# Substitutions in a minibinder against an Amycolatopsis AB hydrolase-1 domain-containing protein

The starting design is an 87-residue minibinder that lays a strand and a helix against its target, an AB hydrolase-1 domain-containing protein from Amycolatopsis, possibly represented here by a single domain. All structures and outcomes below come from prediction, and none has been measured.

Target sequence: MLAFRETGPSGGVPVVLLHALGSNTGTWDDFAGRLARRVVAVDLPGHGDSAHVENYSLDAMADGVAELLGDEADLVGHSMGGRVAVLLAQRLPGRVRRLVVEDAGHRVHGSRPEEFAAVAGEFLGPA

Starting binder sequence: GSSKKDLPLWLFFSMKNGEYELDVRASDGSGIKAKLKDKKLIPEKIESLNETLEEIYEYLKKVEEKGFEDPLEVAAEVLDIMLKRAQ

Computed backbone of the complex, before any changes:
Amino acid sequence: MLAFRETGPSGGVPVVLLHALGSNTGTWDDFAGRLARRVVAVDLPGHGDSAHVENYSLDAMADGVAELLGDEADLVGHSMGGRVAVLLAQRLPGRVRRLVVEDAGHRVHGSRPEEFAAVAGEFLGPA
Amino acid sequence: GSSKKDLPLWLFFSMKNGEYELDVRASDGSGIKAKLKDKKLIPEKIESLNETLEEIYEYLKKVEEKGFEDPLEVAAEVLDIMLKRAQ
Repeated sequence: MLAFRETGPSGGVPVVLLHALGSNTGTWDDFAGRLARRVVAVDLPGHGDSAHVENYSLDAMADGVAELLGDEADLVGHSMGGRVAVLLAQRLPGRVRRLVVEDAGHRVHGSRPEEFAAVAGEFLGPA
Repeated sequence: GSSKKDLPLWLFFSMKNGEYELDVRASDGSGIKAKLKDKKLIPEKIESLNETLEEIYEYLKKVEEKGFEDPLEVAAEVLDIMLKRAQ
């Protein structure tokens, strides 16, 4: 099972955060602290505290994240994490409610955290 | 800040009750919104100098003309356009 960090209020539809290649759950610390939602930040395979795997396909990454999802989730992905999130939405119809993708090479969630949190938070709304 | 051509983009996509909403935004307030319902899509663009938003808009106009089967395939193609410049 992939490593993850859970923060914020208990209960409700979680916001699941998926980092970019070469990153880890720590990239989300500021953003997660600004949400009034249950947040689950995931270390993708071979990143942070998650175990390495022999094959790092998008499918393998999506399988690992799917084990952490409940009945519904809102997904936030950065670059590669965004590709994983879209694949999850395609494979798990009815279990992904809302999807936010931040493009590659621009970590606005870290460099302009107030701006990203305002836009993404408004879209994600209450649980 | 950065050049308007390099502004980061966000994709927001809602998947609820057969109604899908796609919203691609840059931090300067420019972007594209589209509702996808009953295999119809009508994109609305806010004026932008962002070249990637122009490419996304051109793609969505083609989808408006030709239709689509799966809204998630539309979202996946928008994501591919959005992320290609970072590869």

The binder's first strand pairs with the target through backbone hydrogen bonds, joining binder Leu9, Leu11, Phe13 and Met15 to target Asp103, Val101, Leu99 and Arg97, respectively. From this strand, Trp10 reaches target Glu102, Val108 and Phe116, while Phe12 meets target Val100, Val119 and Phe123. In the preceding binder loop, Asp6 and Pro8 touch target His106.

Along the binder's second helix, Leu72 rests against target Ala89 and Gln90, and Leu79, Met82, Leu83 and Ala86 cover the surface around target Arg83, Val101, Asp103 and Ala104. Salt bridges link binder Asp80 to target Arg83 and binder Arg85 to target Asp103. Each variant is compared with the reference, the best design so far, which is initially this one.

## L72H

Replacing Leu72 of the binder's second helix with histidine leaves computed binding about level. The imidazole keeps leucine's contacts with target Ala89 and Gln90 and adds a hydrogen bond to the Ala89 backbone. That bond may only repay the cost of taking a polar ring out of water. The reference keeps leucine.

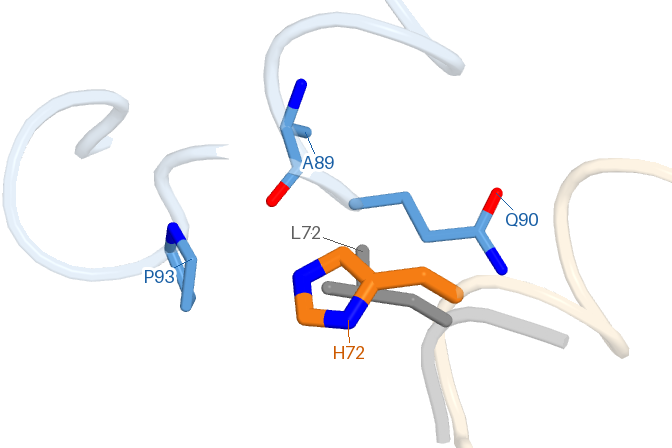
L72H is shown with the old side chain in gray, the new one in orange, and target Ala89, Gln90 and Pro93 in blue. Only one of the repeated predictions is pictured each time, with dashes for its possible hydrogen bonds; some don't hold up in repeat predictions, and the text doesn't count them.

## F13Y

Tyrosine in place of Phe13, on the binder's pairing strand, makes little difference to the modelled interaction. Both residues form the backbone hydrogen bond with target Leu99 and lean against it. The hydroxyl seems to be accommodated without finding anything useful to do, and the substitution is not kept.

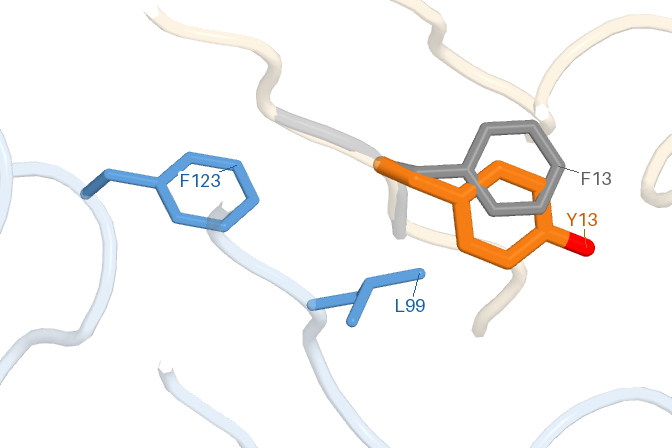
F13Y appears beside target Leu99 and Phe123.

## L11A

Trimming binder Leu11 to alanine is predicted to diminish binding. The strand's backbone hydrogen bond to target Val101 survives, and binder Phe12 even gains a contact with target Ala120, so the contacts do not explain the decline. Leucine's bulk may support the strand within the binder's own fold. Leu11 stays.

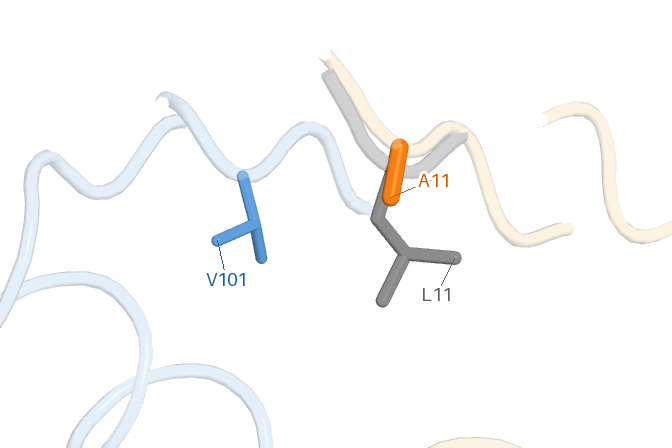
L11A is drawn with target Val101.

## L11V

With valine at the same binder position, computed binding goes down sharply. Again the backbone bond to target Val101 holds and binder Phe12 reaches target Ala120, while binder Ser27 gains a hydrogen bond to target Arg112. None of this accounts for the loss. Valine generally suits strands, so the two substitutions together suggest a need for leucine's length and shape rather than strand propensity. The reference is unchanged.

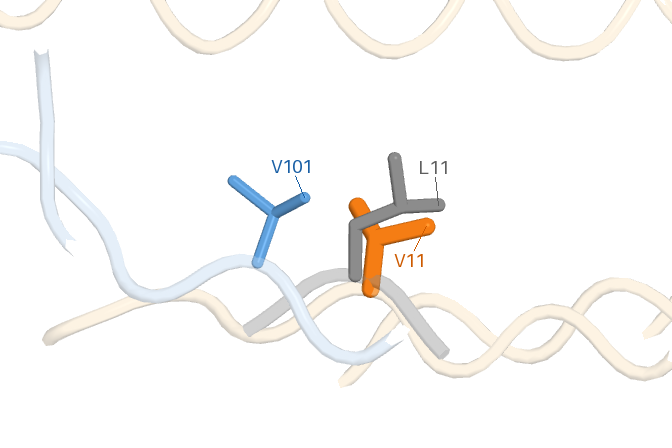
L11V is seen next to target Val101.

## F12Y

Changing binder Phe12 to tyrosine is strongly disfavored by the calculation. The ring still touches target Val100, Val119 and Phe123, although elsewhere binder Met82 loses contact with target Asp103. The ring's neighbors are all nonpolar, so the likely problem is a hydroxyl with too little room or no hydrogen-bonding partner. The variant is set aside.

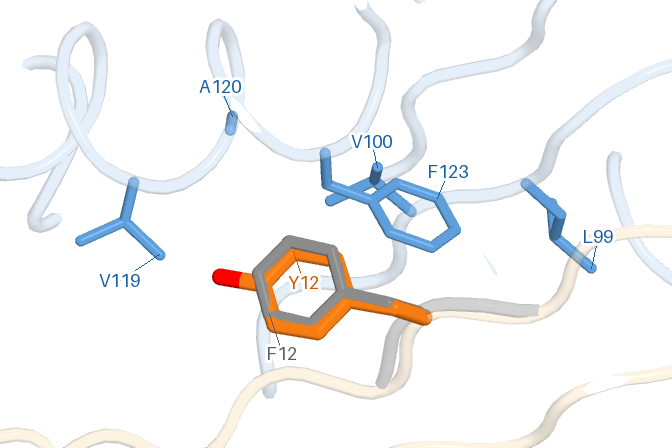
F12Y is shown among target Leu99, Val100, Val119, Ala120 and Phe123.

## F12I

Isoleucine at binder position 12 makes the modelled interaction much weaker. Of phenylalanine's partners on the target, it keeps Phe123 but loses Val100 and Val119, and binder Trp10 comes away from target Glu102. Hydrophobicity alone appears insufficient, since a shorter, branched side chain does not span the gap between the target's strand and helix as the flat ring does. Phe12 is retained.

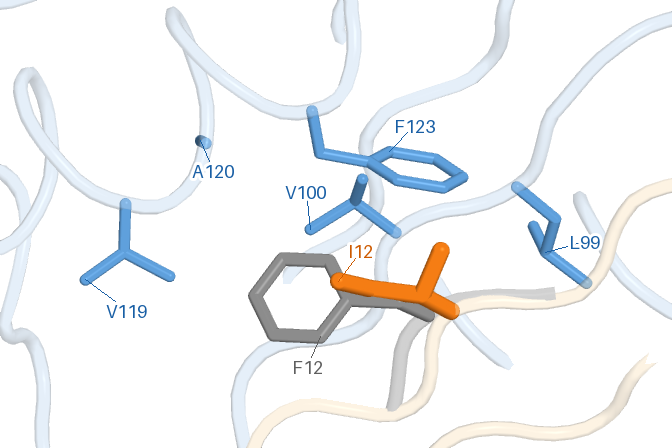
F12I is drawn with target Val100, Val119 and Phe123 and their neighbors.

## F13D

The variant with aspartate replacing binder Phe13 underperforms by a wide margin in silico. Both the backbone bond and the contact with target Leu99 persist, and the only contact lost is between binder Leu83 and target Asp103. The cost probably lies in placing a charge against a hydrophobic side chain, compounded by aspartate's poor fit to strands. Tyrosine, which is tolerated here, brings neither problem. Aspartate is not carried forward.

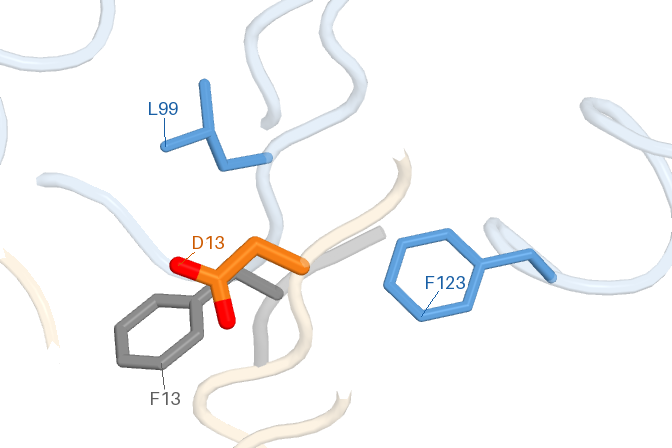
F13D is pictured with target Leu99 and Phe123.

## D80Q

Swapping Asp80 in the binder's helix for glutamine leaves predicted binding essentially unchanged. The salt bridge to target Arg83 gives way to a glancing contact, and binder Phe12 picks up target Ala120. The ion pair apparently contributes little net benefit, as is common where water competes for both charges. The reference keeps Asp80.

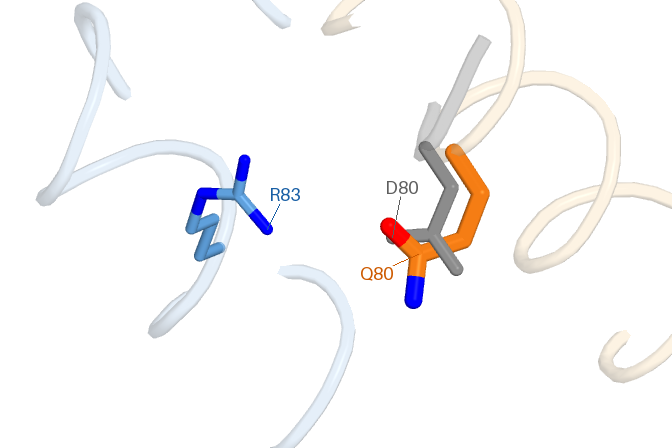
D80Q is shown opposite target Arg83.

## L83A

Computed binding holds roughly steady when binder Leu83 is cut back to alanine. Leucine reaches from the helix to target Ser79, Arg83, Asp103 and Ala104, whereas alanine only grazes Arg83 and Ala104. Binder Met82 also loses target Asp103, while binder Phe12 gains target Ala120. Leucine seems to earn little from this rather polar patch despite touching much of it. With no improvement, the reference stands.

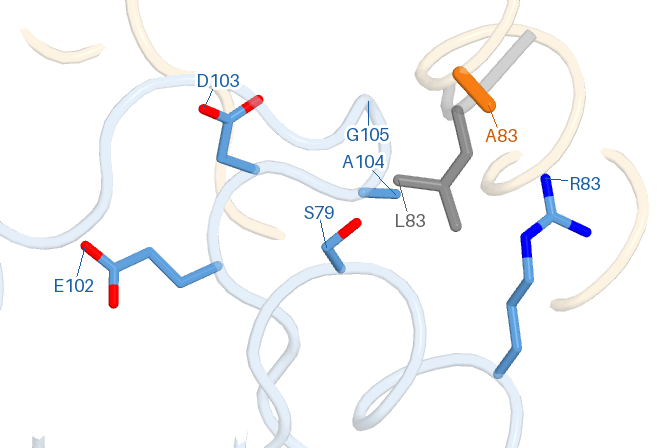
L83A is drawn with target Ser79, Arg83 and the stretch from Glu102 to Gly105.

## F12D

Aspartate in place of binder Phe12 is predicted to diminish binding severely. The binder can no longer be placed reliably on the target, so there are no new contacts to interpret. A small, charged group is presumably a poor replacement for a ring lodged among target Val100, Val119 and Phe123. The substitution is discarded.

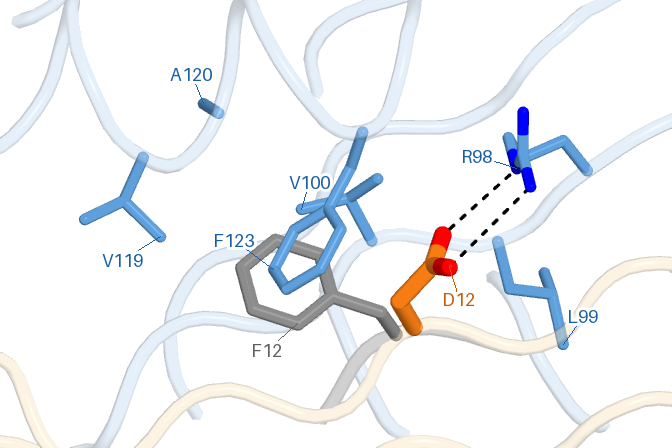
F12D is displayed with target residues including Val100, Val119 and Phe123.

## S27H

Histidine at binder loop position 27, replacing serine, is neither favored nor disfavored by the calculation. Serine only brushes target Glu115, while histidine lies against target Arg112 and hydrogen-bonds to it. Binder Phe12 also gains target Ala120. However, binder Pro8 loses target His106 and Val108, and binder Trp10 loses Val108 as well. The gains and losses may simply cancel, and Ser27 stays.

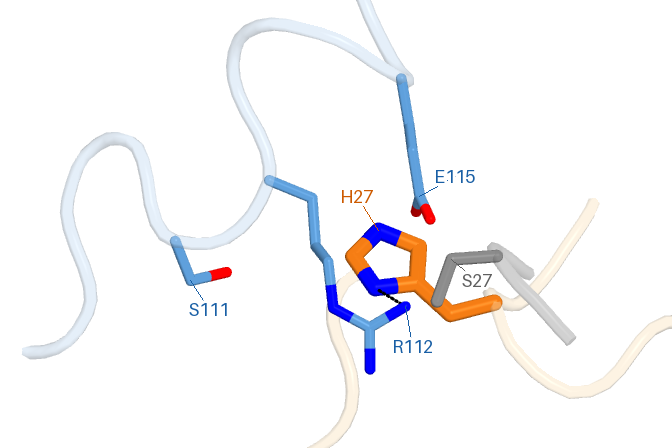
S27H appears near target Ser111, Arg112 and Glu115.

## F13M

Methionine in place of binder Phe13 is predicted to boost binding. It preserves the backbone bond and the contact with target Leu99, and further along the strand binder Trp10 gains a hydrogen bond to target Glu102. A flexible, nonpolar chain may let the strand settle better than either aromatic ring does, without aspartate's charge, though the local contacts do not establish this. The F13M variant becomes the reference.

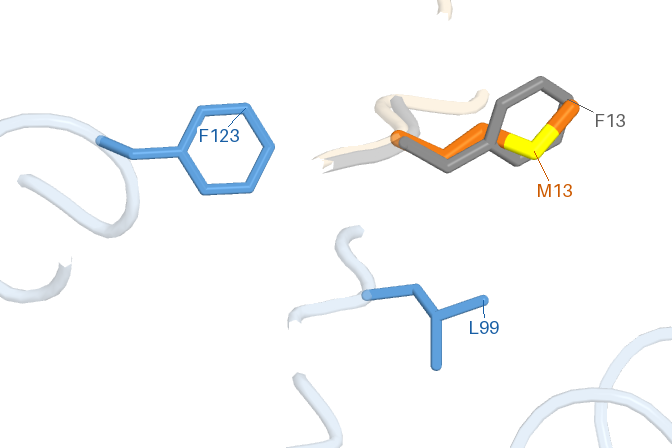
F13M is shown alongside target Leu99 and Phe123.

## L72D

On this new reference, changing binder Leu72 to aspartate sends computed binding far down. The side chain still meets target Ala89 and Gln90, but binder Lys16 now lies close to the similarly charged target Arg98. Binder Leu9 also loses its packing against target Asp103, and binder Trp10 its hydrogen bond to target Glu102. Since histidine is tolerated here, the trouble is probably a short, charged group that is costly to desolvate, more than polarity itself. Leu72 remains.

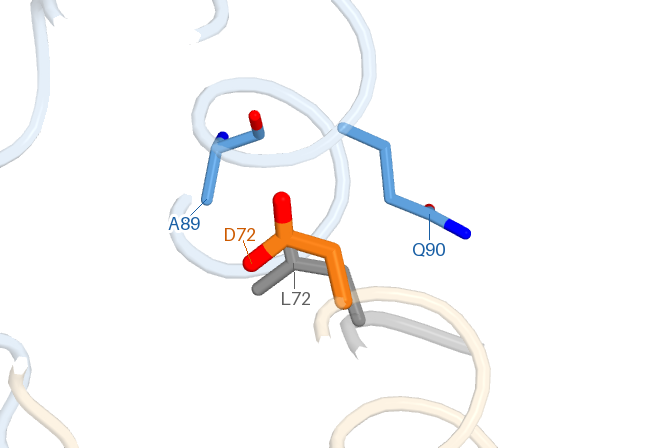
L72D is pictured beside target Ala89 and Gln90.

## W10V

The modelled interaction is about as strong with valine as with Trp10 on the binder's strand. Tryptophan hydrogen-bonds to target Glu102 and touches Glu102, Val108, Phe116 and Val119, whereas valine retains only Phe116. Binder Asp6 also loses its hydrogen bond to target His106, and binder Leu9 its packing against target Asp103. The contacts do not explain why this costs so little, though valine's preference for strands might compensate. The reference keeps tryptophan.

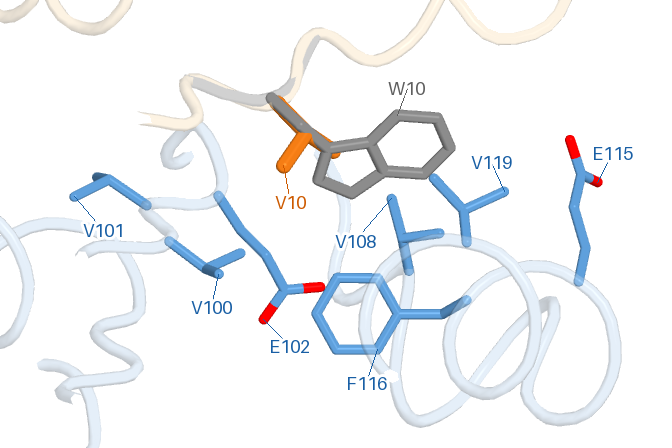
W10V is shown with target residues including Glu102, Val108, Phe116 and Val119.

## L83F

Enlarging binder Leu83 to phenylalanine gives a variant that outperforms the reference in silico. In that reference, leucine touches target Ser79, Arg83 and Asp103. The ring keeps these and extends to Val101 and Ala104, while binder Asp70 gains a hydrogen bond to target Gln90. Given that alanine does about as well as leucine, the benefit plausibly comes from reaching nonpolar Val101, which neither smaller residue contacts. L83F joins F13M in the reference.

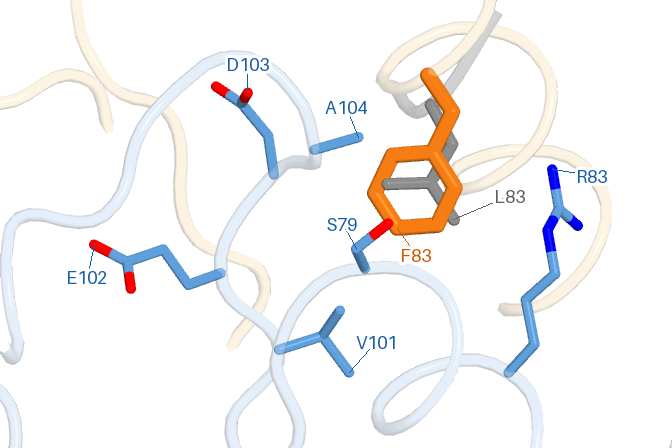
L83F is drawn with target Ser79, Arg83 and the stretch from Val101 to Ala104.

## P8Q

When glutamine replaces binder Pro8, just before the pairing strand, the modelled interaction gets weaker. Proline rests on target His106 and Val108, while glutamine instead meets target Ala104 and Arg112 and hydrogen-bonds to Ser111. Binder Trp10, Leu11 and Phe12 gain contacts with target Glu115, Val101 and Ala120, respectively. Against that, binder Asp6 loses its backbone hydrogen bond to target His106, and binder Leu9 loses a hydrogen bond and packing with target Asp103. Proline's rigidity may hold the entry to the strand in shape, and Pro8 is kept.

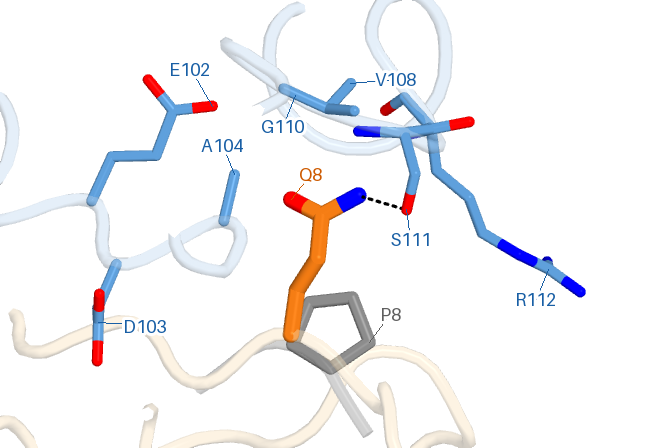
P8Q appears with target residues including Ala104, Val108, Ser111 and Arg112.

## The resulting design and what the target favors

The best design carries F13M and L83F, and it far outperforms the starting design in silico, with a confidently predicted interface.

Final binder sequence: GSSKKDLPLWLFMSMKNGEYELDVRASDGSGIKAKLKDKKLIPEKIESLNETLEEIYEYLKKVEEKGFEDPLEVAAEVLDIMFKRAQ

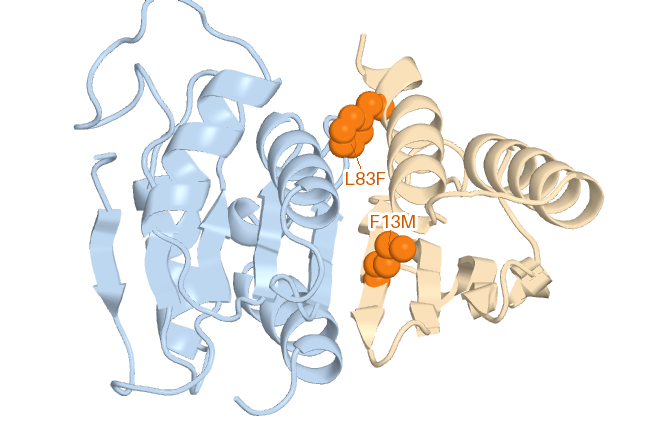
The whole final complex is shown with the target in pale blue, the binder in pale orange, and the F13M and L83F side chains as orange spheres.

The predictions favor a binder that pairs a strand with the target's Arg97 to Asp103 segment and lays a helix beside it. On that strand, the most demanding positions appear to be 11 and 12. Position 12 calls for phenylalanine among target Val100, Val119 and Phe123, where a hydroxyl, a branched aliphatic chain or a negative charge is heavily penalized. Position 11 prefers leucine to alanine and especially to valine. Methionine is the best of the residues tried at position 13, and proline is preferred to glutamine at position 8.

On the binder's helix, the calculations favor phenylalanine at position 83, large enough to reach target Val101, and accept leucine or histidine at 72. Binder positions 10, 27 and 80 each tolerate the substitution tried, so an added hydrogen bond or a lost salt bridge is a poor guide by itself. For predicted binding, the clearest things to avoid are aspartate at binder positions 12, 13 and 72, and giving up the shapes of Leu11 and Phe12.